User: The target is an aldehyde-activating protein from Erythrobacteraceae.

Target sequence: MSYRSTCHCGTISATVSGDLPAEAMTCNCSICRRKGTVLHFVSSDEAALDAPTDKLGDYTFNKDAIHHHFCMVCGCTPFATGTDPQGNEMVAVNLRCVPECDLDQLKLTTVDGASF

Starting minibinder: GQDESPDDYLFIMMYFPPIEKAFRKAKSPDERAEAFLKYVRAMKQNHGFSSEEARRFMERILRNFKRQDIISEEELEDLLRRLREA

All structures and binding outcomes here are computed, and none is measured.

The binder's Arg67 hydrogen-bonds to the backbone of target Thr110. What does R67V do?

Reply: Computed binding stays about level, so the starting design stands. Val67 makes no lasting contact, suggesting that this hydrogen bond is dispensable.

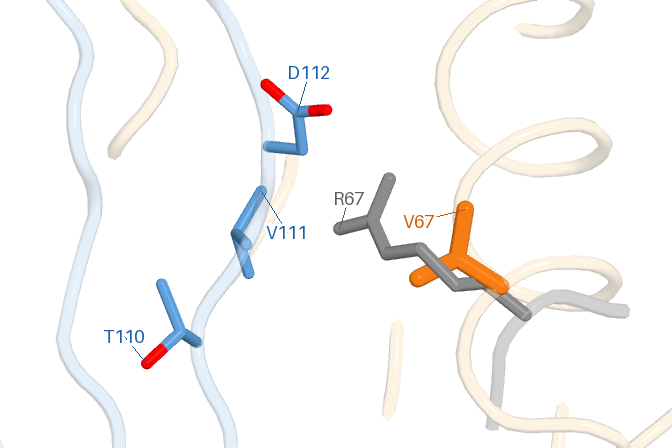
R67V near target Thr110, Val111 and Asp112, with the old side chain gray, the new one orange and target residues blue. In every panel, a dashed line is a polar contact in that particular model; the text follows the consensus of the predictions, so the two can differ.

User: Binder His47 rests on target Thr83 and hydrogen-bonds to the Asp84 backbone. How does H47N fare?

Reply: It underperforms in silico and is dropped. The mutant cannot be placed reliably on the target, so the cause is uncertain, though histidine's contacts may matter in this setting.

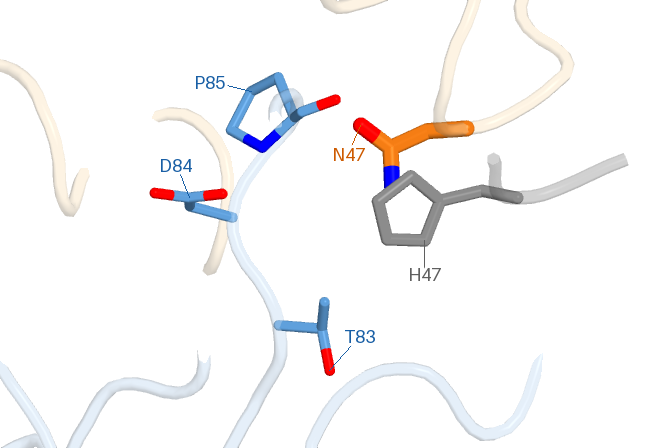
H47N beside target Thr83, Asp84 and Pro85.

User: What about Y9G/Y39F? Tyr9 lies against target Cys29 and Gly113, and Tyr39 against Pro85 and Gln86.

Reply: The pair is a predicted gain and becomes the best design so far. Gly9 only grazes the target, Phe39 keeps tyrosine's partners, and binder Pro17 and Pro18 now reach target Met25 and Pro85. Removing a bulky ring may let the first helix settle differently, but neither replacement is tested alone.

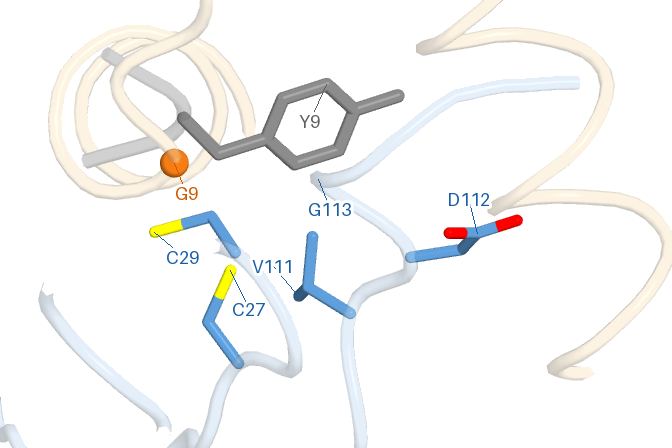
Y9G near target Cys27, Cys29 and Gly113.

User: His47 now only brushes target Asp84 and Pro85. What happens with H47R?

Reply: Computed binding hardly moves, and histidine stays. Arg47 hydrogen-bonds to the Asp84 backbone, apparently without net benefit.

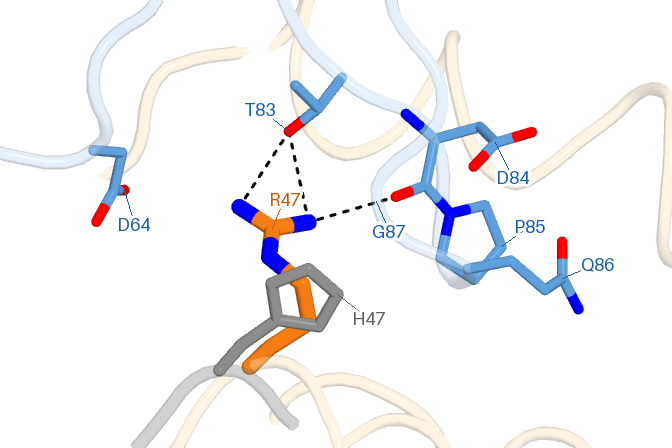
H47R near target Thr83, Asp84 and Pro85.

User: In P6T/R67N, Pro6 has a backbone hydrogen bond to target Asn62, and Arg67 now has a salt bridge to Asp112. What follows?

Reply: The mutant is predicted to be harmless but is not adopted. Thr6 keeps the bond, which needs only the main chain. Asn67 loses hold of the target, again suggesting that the arginine contributes little.

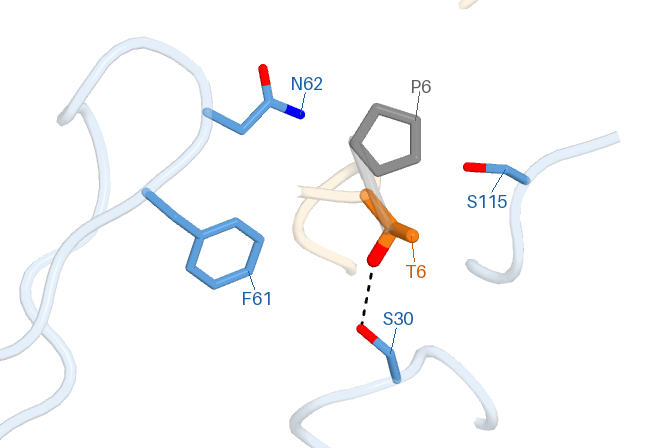
P6T near target Phe61 and Asn62.

User: And L10F/E59M? Leu10 nestles against target Leu39, Ile66 and His68, while Glu59 has no regular partner.

Reply: There is no predicted gain or loss, so neither is kept. Phe10 additionally reaches target Cys32, Phe41, Ala80 and Ala92, while Met59 stays unengaged. This largely hydrophobic pocket seems to accept a ring without rewarding it.

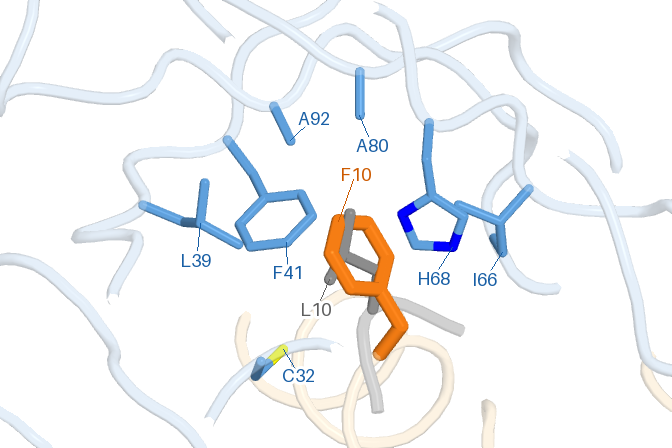
L10F among target Cys32, Leu39, Phe41, Ile66 and His68.

User: Neither Asp3 nor Glu59 steadily touches the target. Does D3N/E59D matter?

Reply: Predicted binding is much the same, and the pair is left behind. Both new residues also stay free, although binder Glu4 picks up a salt bridge to target Arg34.

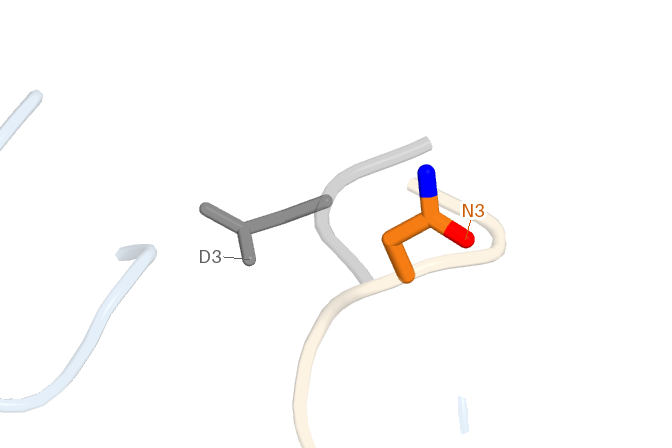
D3N, with the old binder overlaid on the new pose and no target residue close enough to draw.

User: L10V/H47N changes the pocket leucine and the histidine skimming target Asp84 and Pro85. What is the result?

Reply: It performs on a par in silico, leaving the best design so far unchanged. Val10 retains leucine's partners and adds target Phe41, so a smaller hydrophobe appears adequate. Asn47 just grazes Thr83 and Asp84. Its earlier penalty does not show here, perhaps because His47 was already loosely engaged.

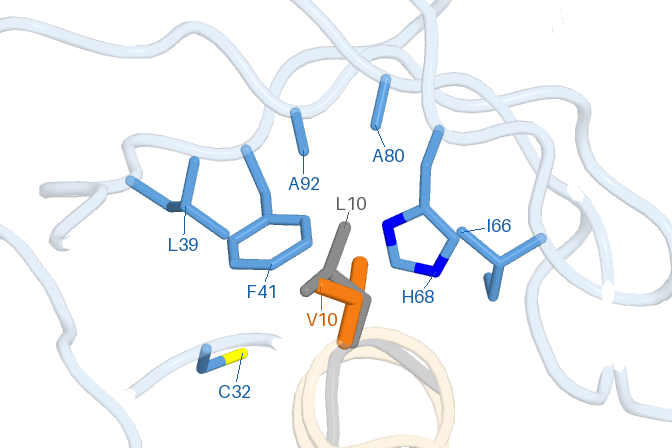
L10V among target Leu39, Phe41, Ile66 and His68.

User: Binder Gln2 has no lasting target contact. What about Q2P?

Reply: Computed binding is essentially unchanged, and glutamine stays. Pro2 is no more involved, as might be expected at the chain's tip.

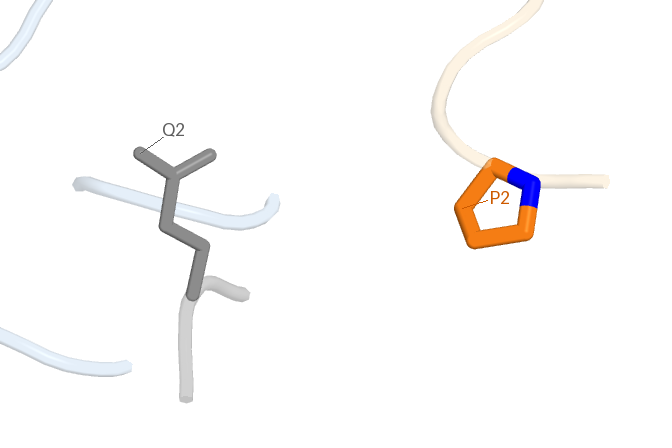
Q2P, with the old binder overlaid on the new pose and no target residue within drawing range.

User: How does M13F/P17A/Q68K do? Met13 sits against target Met25, Cys27, Leu39, Phe41 and Val111. Pro17 touches Met25, and Gln68 meets Thr109 and hydrogen-bonds to the Thr110 backbone.

Reply: It is predicted to weaken binding and is discarded. No dependable pose emerges. All three replacements alter contacting residues, so the blame cannot be assigned.

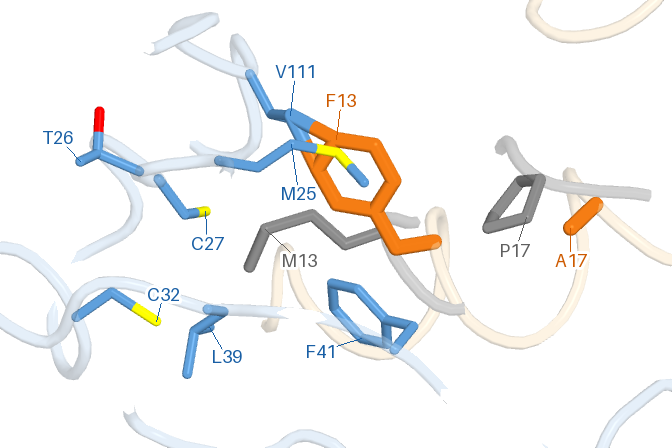
M13F and P17A near target Met25, Cys27, Phe41 and Val111.

User: Phe16 leans on target Val111, and Arg63 skims Phe116. What does F16L/R63W give?

Reply: A tie in silico, so neither carries forward. Leu16 only brushes Val111 and Phe116, and Trp63 finds no steady partner. New contacts from binder Glu4 to target Ser30 and Arg34 may offset the looser packing.

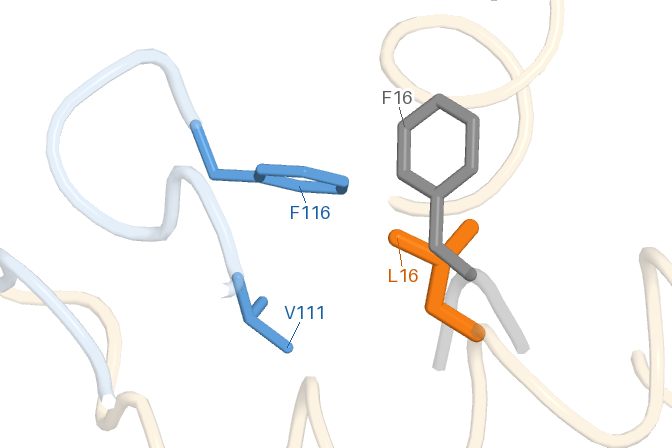
F16L near target Val111 and Phe116, with the old binder overlaid on the new pose.

User: S5Q/M13F changes the unengaged Ser5 and the methionine between target Met25, Phe41 and their neighbors. How does it compare?

Reply: Computed binding goes down, and the mutant is set aside. Gln5 grazes target Asn62, while Phe13 keeps methionine's partners and adds Thr26. Both mutants containing Phe13 fare worse, hinting that a rigid ring fits poorly here, though neither isolates it.

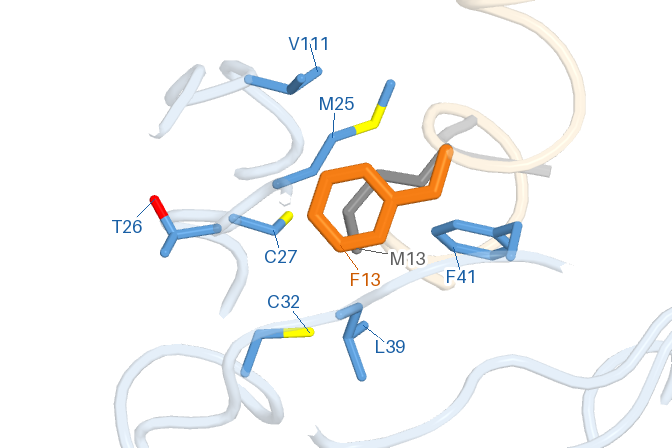
M13F against target Met25, Thr26, Cys27 and Phe41.

User: What about R63K alone, given Arg63's faint contact with target Phe116?

Reply: It is predicted to be neutral, and arginine remains. Lys63 makes no steady contact, so that faint touch probably counts for little.

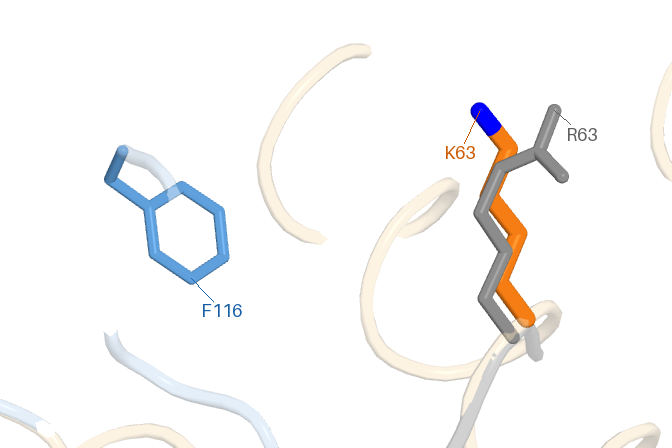
R63K near target Phe116.

User: Asp7 lightly touches target Asn62, Gly113 and nearby residues, and His47 still skims Asp84 and Pro85. What does D7E/H47N do?

Reply: It outperforms in silico and is now the best design so far. Glu7 hydrogen-bonds to Asn62 and lies against target Phe116, while Asn47 touches Ala65. Glutamate's extra reach is a plausible cause, since Asn47 brought no predicted gain earlier, but the two may act together.

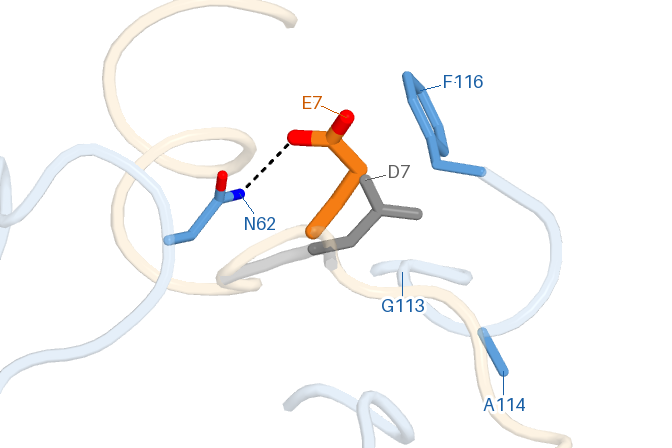
D7E near target Asn62, Gly113, Ala114 and Phe116.

User: Consider P6I/N46D. Pro6 bonds through its backbone to target Asn62. Asn46 touches Thr83 and Gly87 and hydrogen-bonds to the Pro85 backbone.

Reply: This is a predicted loss and is not kept. Ile6 preserves the backbone bond, but Asp46 disengages. Aspartate cannot donate a hydrogen bond to a carbonyl as asparagine does, and target Asp84 may repel it. That makes N46D the likelier cause, though Ile6 could contribute.

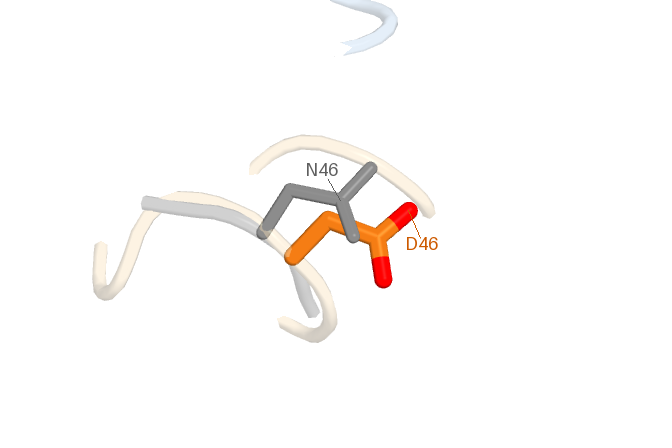
N46D, with the old binder overlaid on the new pose and no target residue near enough to show.

User: And L10S/N47M/I61W? Leu10 contacts target Leu39, Phe41, Ile66 and His68, Asn47 touches Ala65, and Ile61 meets Phe116.

Reply: Computed binding goes down sharply, with no trustworthy pose, and the mutant is dropped. Polar serine could leave the pocket unfilled where valine and phenylalanine were tolerated. The bulkier Met47 or Trp61 might also be responsible.

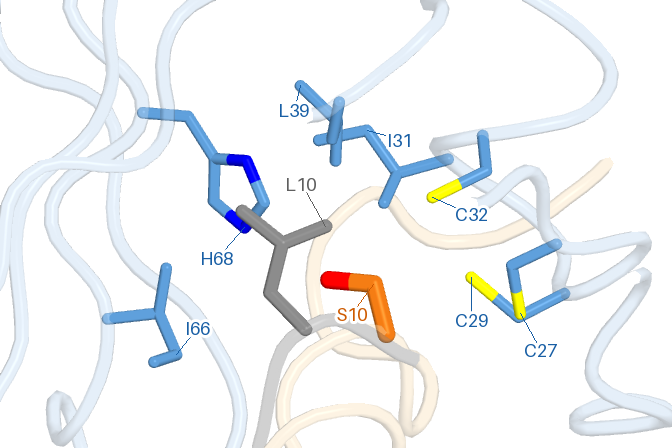
L10S near target Leu39, Ile66 and His68, with the mutant overlaid on the earlier design's pose.

User: In F11L/M13Q/R63H, Phe11 covers target Ala65 and Ile66, Met13 sits in the patch around Met25 and Phe41, and Arg63 is currently unengaged. What is the outcome?

Reply: The combination is predicted to strengthen binding and becomes the best design so far. Leu11 keeps the same partners, and His63 rests on target Phe116. Gln13 retains Met25, Cys27, Phe41 and Val111 but leaves Thr26 and Leu39, while binder Phe16 and Pro17 gain Met25. Glutamine is slender and flexible like methionine, so shape may matter more than hydrophobicity there. No single replacement can take the credit.

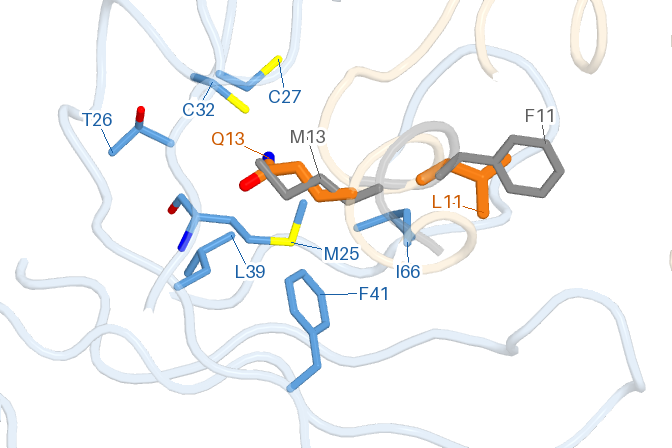
M13Q and F11L near target Met25, Cys27, Phe41 and Ile66.

User: Arg60 hydrogen-bonds to the backbone of target Gly113 and Ser115 and lies against Phe116. What does R60M do?

Reply: Computed binding goes up, making this the best design so far. Met60 gives up the hydrogen bonds but stays on Phe116. Elsewhere, binder Glu4 regains its salt bridge to target Arg34, and Met43 reaches Pro85. Methionine probably suits the aromatic ring without the cost of partly burying a charge.

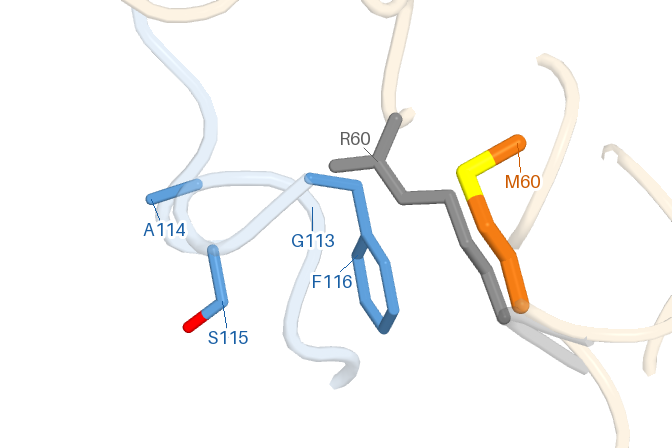
R60M beside target Gly113, Ser115 and Phe116.

User: How about M14L/R67A? Met14 contacts target Phe41, Ile66, Gly82, Thr83, Asp84 and Met90, and Arg67 pairs with Asp112.

Reply: Predicted binding holds about steady, and the pair is not adopted. Leu14 keeps all those partners except Ile66, so a similar hydrophobe seems sufficient. Ala67 loses the salt bridge, which again looks expendable.

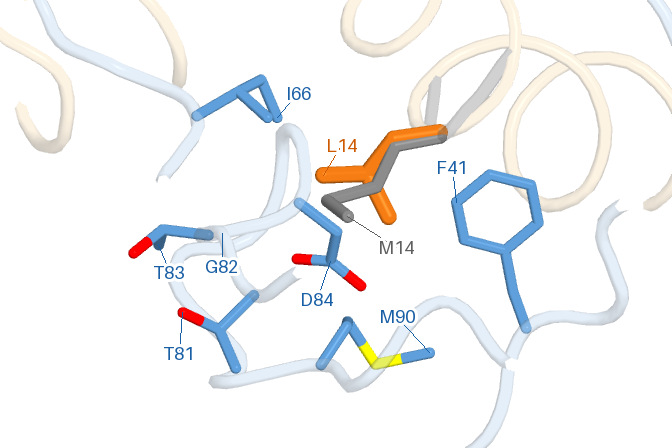
M14L among target Phe41, Ile66, Gly82 and Met90.

User: Which design is best overall?

Reply: The one carrying D7E/Y9G/F11L/M13Q/Y39F/H47N/R60M/R63H. It shows a large predicted gain over the start, with a confidently modelled interface.

Final sequence: GQDESPEDGLLIQMYFPPIEKAFRKAKSPDERAEAFLKFVRAMKQNNGFSSEEARRFMEMILHNFKRQDIISEEELEDLLRRLREA

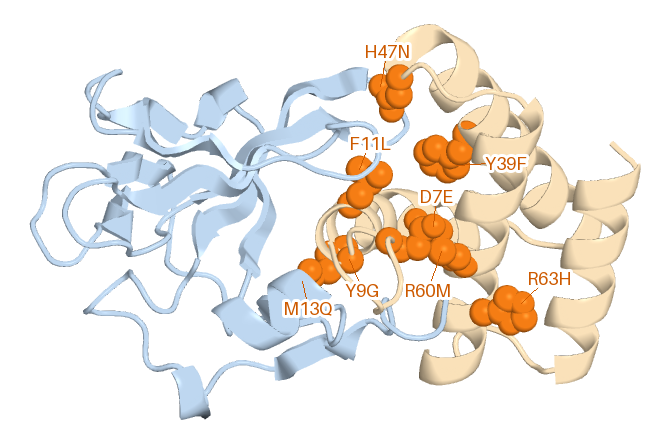
The whole final complex, with the target pale blue, the binder pale orange and side chains that differ from the start as orange spheres.

User: What does this target want from a binder?

Reply: The predictions favor a first helix laid across the hydrophobic surface around target Leu39, Phe41 and Ile66. Binder positions 10, 11 and 14 suit hydrophobic side chains, and 13 a slender, flexible one such as glutamine. Glycine at 9 and glutamate at 7 each belong to a mutant with a predicted gain.

On one flank, binder Tyr15, Pro18 and Phe39 surround target Pro85, while Asn46 and Asn47 hydrogen-bond to the neighboring backbone. On the other, target Phe116 favors methionine over arginine at binder position 60, the only predicted gain traced to a single replacement. Binder positions 2, 3, 59 and 67 appear tolerant.

The predictions argue against phenylalanine at 13, aspartate at 46 and serine at 10, although each appears only alongside other replacements. Extra contacts alone do not reliably improve computed binding.